Client: A methionine on one strand stands out in the site on my target, a bacterial CarD family transcriptional regulator. The target sequence is: MFKIGDKAVYPAQGVVEVKAIEAKEFSGEKKEFYILRIIDTDMTIMLPTTNVDTVGMRCLVDPDHVARVYGILREEKTANGSLPSWSRRQKIYQDKIRSGDLCEVAMVLRELYFIKEGKDLSYGEKKYLEHARRLVIQELAYAKGASEKQISEEVEKIFLH

My starting minibinder, mainly two helices, is: NLTAEELKEIHQELIAQIDEFWAKFRARGNNVTPEERKEFDEVFDKAYEYQQKMFEREWEEMQ

This is the structural model for those sequences.
């Protein structure tokens, strides 16, 4: 159970802060909601407390998970295989980002950095890169107590060669 | 068929209404009539509905 003031991760939306917990009644049944603030946009969102597991809202990654994320980002690209179609890649990227698993999001980020090395990204590929990058950098910054600028520089160095 | 940005604007407007209700209720020591509670609940439910629509539309627009 999250408390007011807690930082959490809402899949695909990023780091959120619990601003309030509100109770309301639906047809004679009481329900509680988290009132969440998306940190970087200051947007308010709502989440029934019973839906936490369904949507995959979770605590920030711990140091072991941080290490796994960096391990994924540092993996070398495979020597073989053409990329799946854009339509199939979009599905894969959406599924991984919506999973809320930071390692899965890091896989999307790594792949798009690799594609960027070989060609200019399409508009859609740039949107997915920007989204995955924001999610990874933001959570790593909070988990490590570091600035987003520091994490951004670390990530860029991984892919510079 | 509303865009993700149009849905966001509606959601933000509904959130602003909710904030006004909370400020009003706090100023009155959290005394709320049944009619005011019903109105708040309707706005809250709609804000949640538009939130979910906005999230889904954002994914559709990334294609």

Consultant: Every structure and binding verdict here comes from computation, with nothing measured. That methionine, target M46, lies in a sheet beside a helical region. Each design is compared with the parent sequence, the best so far.

Client: Will H11W with W59A let the binder engage the target more strongly?

Consultant: No, far less strongly, by prediction. On helix 1, W11 gains packing against target M43 and T44. On helix 2, alanine gives up tryptophan's packing against target Q94, I97, R98 and H131. That loss may dominate, but the substitutions are not separated.

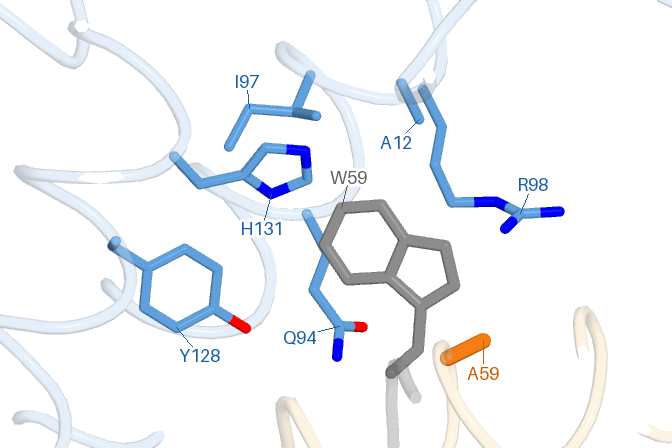
W59A near target Q94, I97, R98 and H131, with the old side chain gray, the new orange and target residues blue. The close-ups each come from a single predicted structure, whose polar contacts are dashed; a bond that most other predictions lack is treated as absent in the text.

Client: Tell me whether W22L leaves binding better or worse.

Consultant: Better, as modelled. This helix 1 position keeps target E22 and trades I35 for F33, while binder V32 and R37 reach target F26. The smaller side chain may let the binder settle closer. W22L joins the parent sequence.

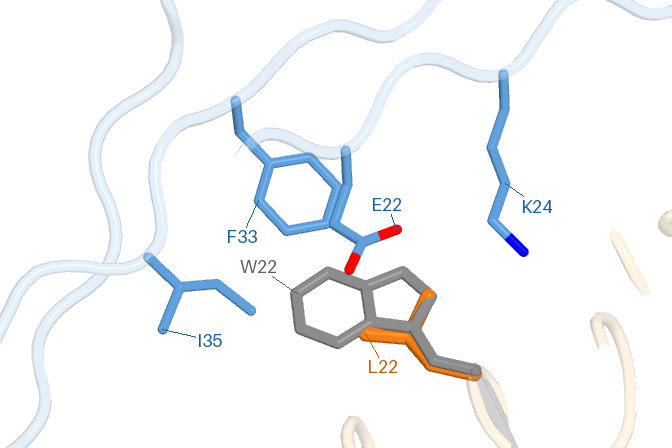
W22L with target E22, K24, F33 and I35, the old binder overlaid on the new pose.

Client: Evaluate the effect of I18T with M62D on affinity.

Consultant: Predicted affinity falls sharply. T18, on helix 1, loses target M46. D62, ending helix 2, forms a salt bridge with target R98 but abandons K127, Y128 and H131, and the binder shifts. Both replace nonpolar packing with polar groups, so either could be responsible.

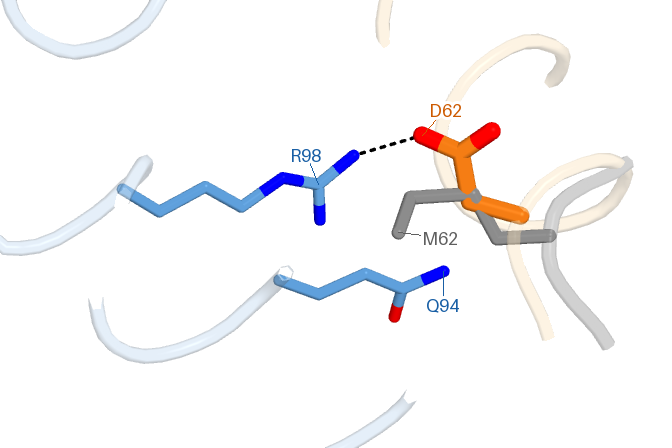
M62D with target Q94 and R98, the old binder overlaid on the new pose.

Client: Compared with the parent sequence, does Q52G with F55K improve binding?

Consultant: No, computed binding declines steeply. On helix 2, F55 nestles against target Y10, Q13 and I45, whereas lysine only grazes Y10, and the binder moves. Glycine removes a faint Y10 contact and may also loosen the helix.

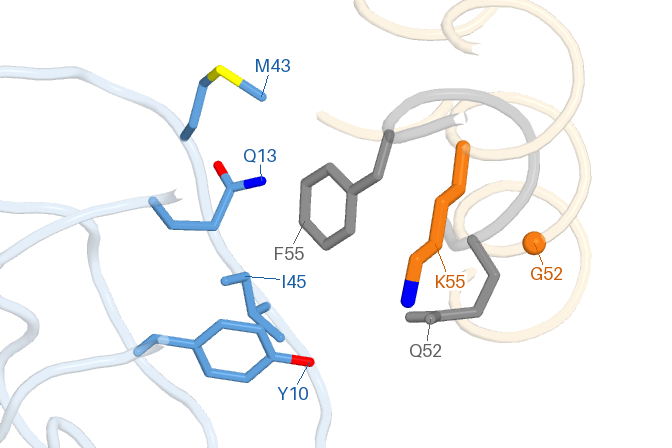
F55K and Q52G beside target Y10, Q13, M43 and I45.

Client: Will K8R give stronger engagement?

Consultant: No, it is predicted to be about as strong. Both long, positive side chains lie against target M43 from helix 1, so they seem interchangeable.

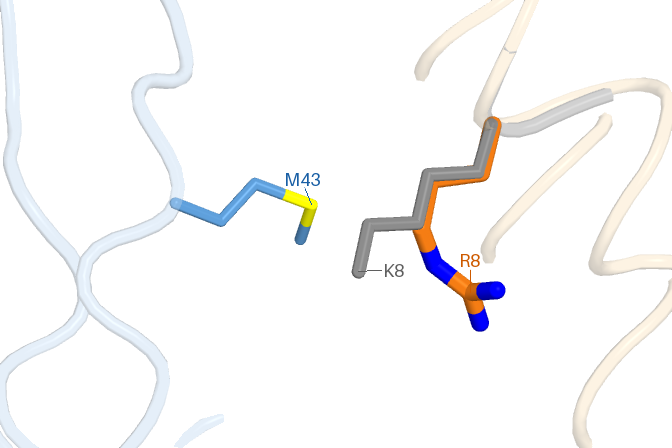
K8R beside target M43.

Client: Is binding better or worse with F55I?

Consultant: Much worse, in the prediction. Isoleucine merely brushes target Q13, losing Y10 and I45, and the binder slips. Being nonpolar is apparently insufficient; this short, branched side chain probably lacks the ring's reach.

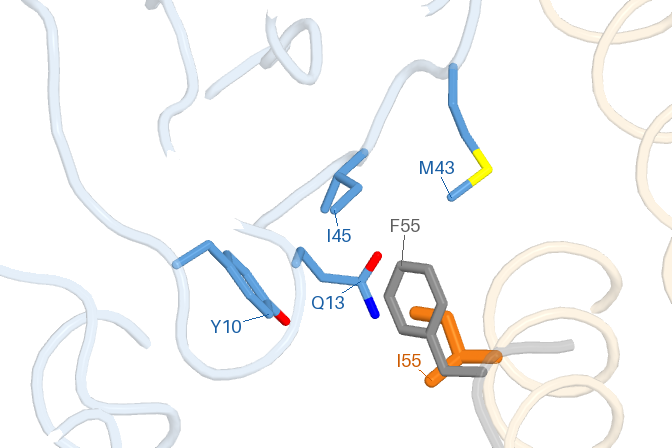
F55I among target Y10, Q13, M43 and I45.

Client: What do F55L and E58F together do to affinity?

Consultant: Modelled affinity drops greatly. Leucine keeps target Y10 and Q13 but loses I45. Further along helix 2, E58 skims Q13, while F58 finds no stable partner and so offers no visible compensation.

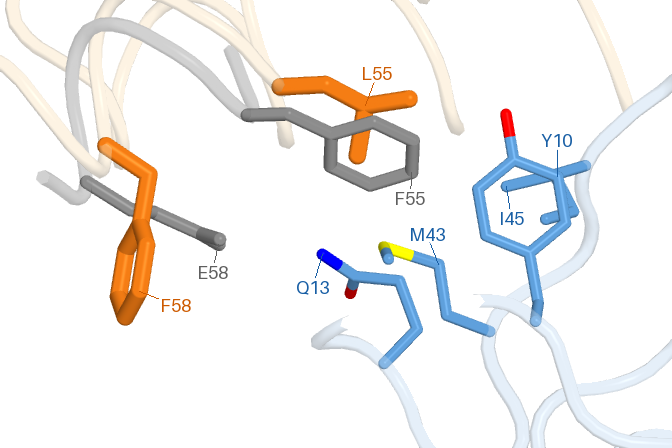
F55L and E58F near target Y10, Q13, M43 and I45.

Client: Does the D41Y and F55M version improve on the parent sequence?

Consultant: No, predicted binding declines. Y41, early in helix 2, exchanges a salt bridge with target K31 for packing on K24, E25 and F26 and a hydrogen bond to E25's backbone. M55 keeps phenylalanine's partners, but binder V32 and R37 lose target F26. Neither substitution can be singled out.

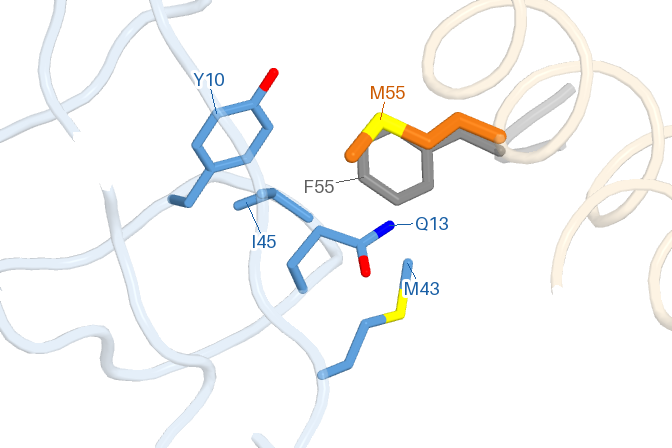
F55M among target Y10, Q13, M43 and I45.

Client: Will W59T make the binder hold more strongly?

Consultant: No, far less strongly, as computed. In this parent, tryptophan spans target A12, Q94, I97, R98 and Y128. Threonine hardly reaches R98, and the binder shifts. It seems too short to cover this patch.

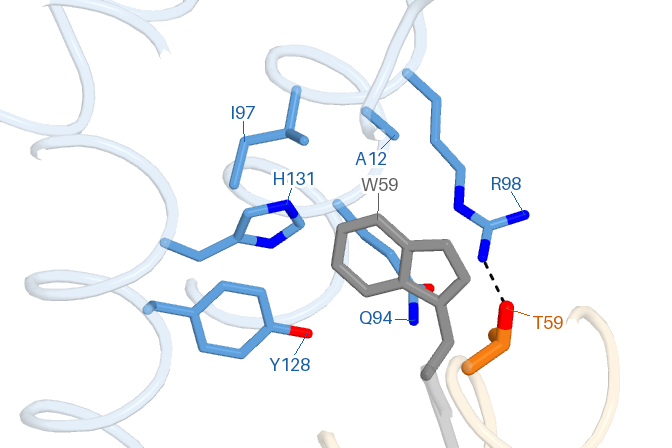
W59T facing target A12, Q94, I97, R98 and Y128.

Client: Tell me whether K8R with Q51R is better or worse.

Consultant: Far worse, by prediction. K8R alone looks neutral, which points to Q51R in helix 2. Yet arginine preserves glutamine's packing on target I45 and its hydrogen bond to M46's backbone, so the local contacts do not explain the drop.

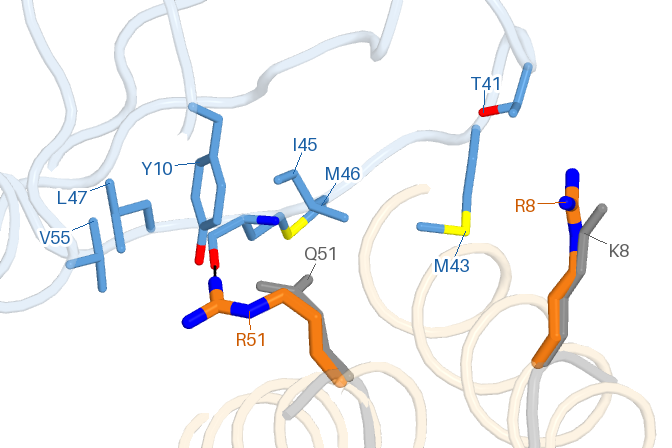
Q51R and K8R with target residues including M43, I45 and M46.

Client: Evaluate M54L for affinity.

Consultant: Expected affinity decreases. Both residues meet target M43 from helix 2, and binder F55 now touches it too. Methionine's flexibility may fit better, though the contacts reveal no clear cause.

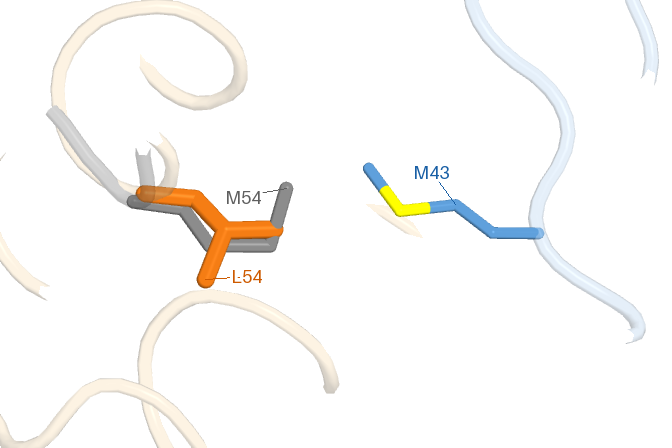
M54L beside target M43.

Client: Does F55L alone improve binding over the parent sequence?

Consultant: No, modelled binding declines. Leucine retains only target I45, and the binder shifts, costing helix 1 contacts with target M43, I45 and M46. The ring may help hold both helices in place.

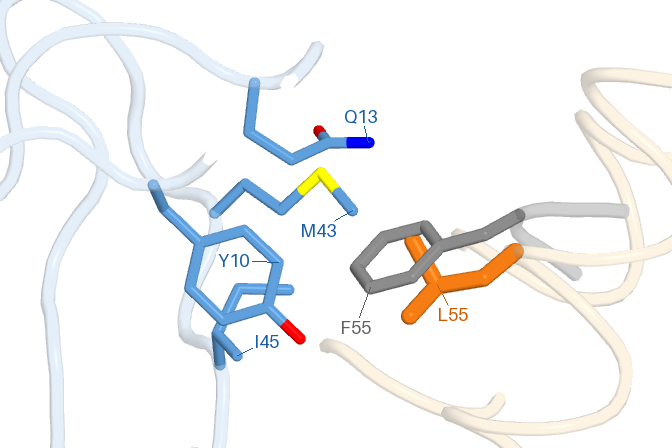
F55L among target Y10, Q13, M43 and I45.

Client: Will I15Y strengthen engagement?

Consultant: No, it is predicted to weaken it. Tyrosine keeps target T44 and M46 and adds I35, but binder H11 loses target I45. The extra bulk may nudge helix 1 off the sheet.

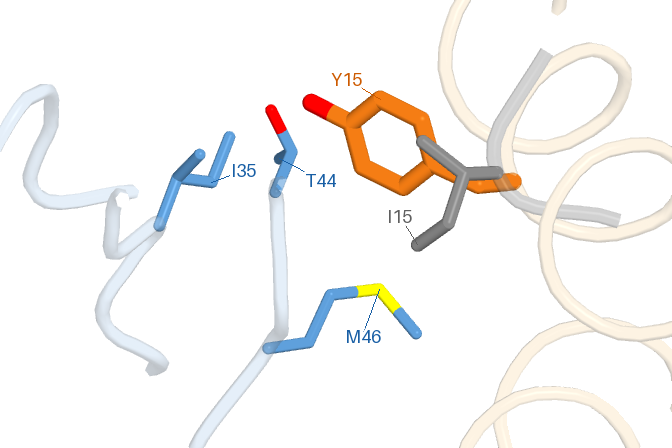
I15Y against target I35, T44 and M46.

Client: Does F55Y leave binding better or worse?

Consultant: Much worse, as computed. Tyrosine keeps only target Q13, and the binder moves. Its added hydroxyl probably finds no room or suitable partner where the plain ring fits.

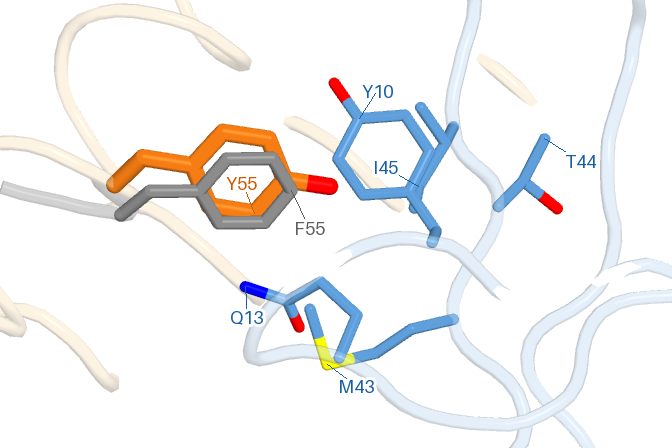
F55Y near target Y10, Q13, M43, T44 and I45.

Client: How do I18V and W59M affect affinity?

Consultant: Predicted affinity increases. Valine still meets target M46. Methionine gives up target A12 and Y128 but keeps Q94, I97 and R98, suggesting that a long, flexible side chain can stand in for tryptophan. Neither earns the credit alone, and the contacts do not explain the gain. Both join W22L in the parent sequence.

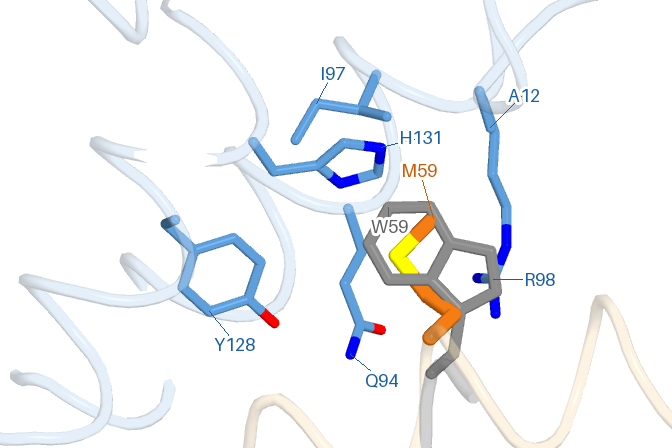
W59M facing target A12, Q94, I97, R98 and Y128.

Client: Compared with that parent sequence, does I15V with D41N improve binding?

Consultant: No, modelled binding is on a par. Valine keeps target T44 but loses M46, while asparagine trades the salt bridge with target K31 for packing on F26. Either the lost contacts matter little or the changes offset each other.

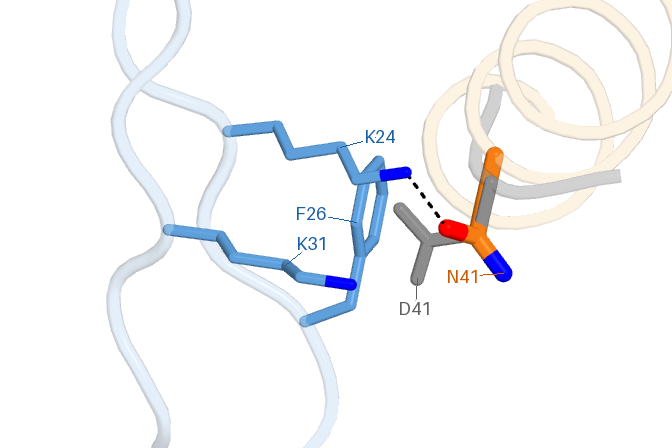
D41N near target K24, F26 and K31.

Client: Will V32L with F55Y engage the target more strongly?

Consultant: No, far less strongly, the prediction says. L32, in the loop between the helices, loses target F26, Y55 scarcely reaches target I45, and the binder docks differently. F55Y alone is damaging in the earlier parent, so it is the likelier cause.

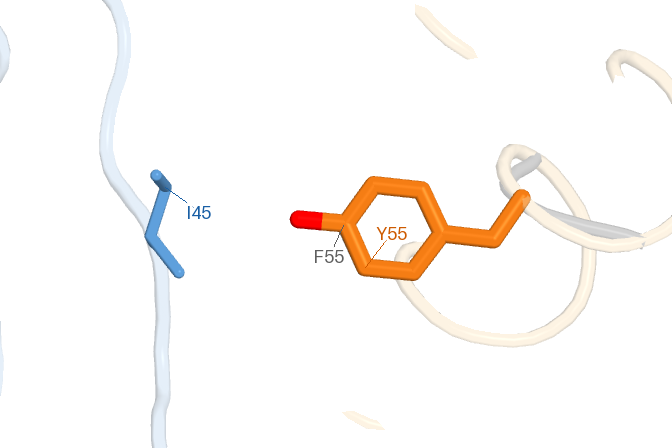
F55Y with target I45, the old binder overlaid on the new pose.

Client: Tell me whether K8R makes the current parent sequence better or worse.

Consultant: Neither; predicted binding looks about equal. Arginine again rests on target M43 as lysine does, and K8 stays.

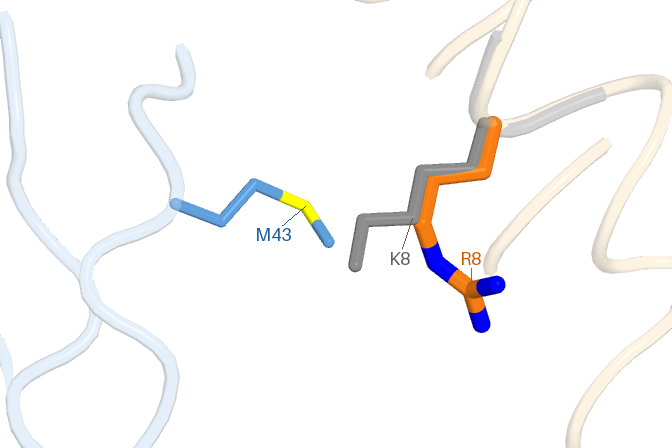
K8R next to target M43.

Client: Which design is best overall?

Consultant: The one carrying I18V, W22L and W59M, predicted to bind far better than the start, with a confidently modelled interface. Its sequence is: NLTAEELKEIHQELIAQVDEFLAKFRARGNNVTPEERKEFDEVFDKAYEYQQKMFEREMEEMQ

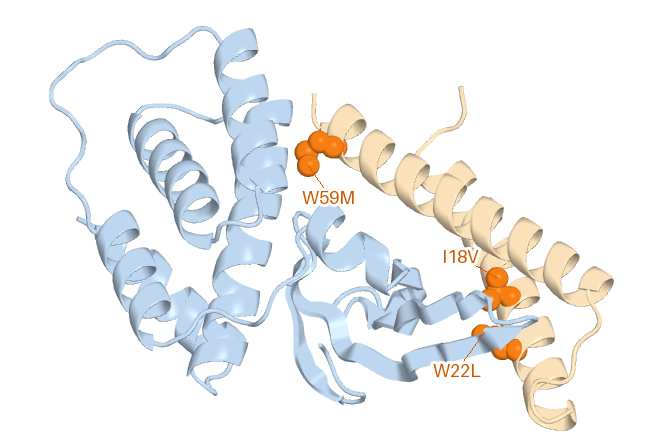
The final complex, with the target pale blue, the binder pale orange and side chains differing from the start as orange spheres.

Client: What does this target want from a binder?

Consultant: The predictions favor phenylalanine at binder position 55, against target Y10, Q13 and I45; every design replacing it fares worse, even with tyrosine. They favor a long, largely nonpolar side chain at 59, methionine or tryptophan, across target Q94, I97 and R98, and leucine over tryptophan at 22, by target F33.

Along the target's sheet, they favor compact aliphatic residues at binder 15 and 18 near target T44 and M46, glutamine at 51 for the backbone hydrogen bond, and methionine at 54 against target M43. Binder F44 and Y48 also pack on the sheet, though neither is varied here. Position 8 accepts lysine or arginine.

The changes to avoid are short side chains at 59, tyrosine at 15, leucine at 54 and probably arginine at 51. Polar residues at 18 and 62 are disfavored as a pair, so keeping V18 and M62 is the safer choice.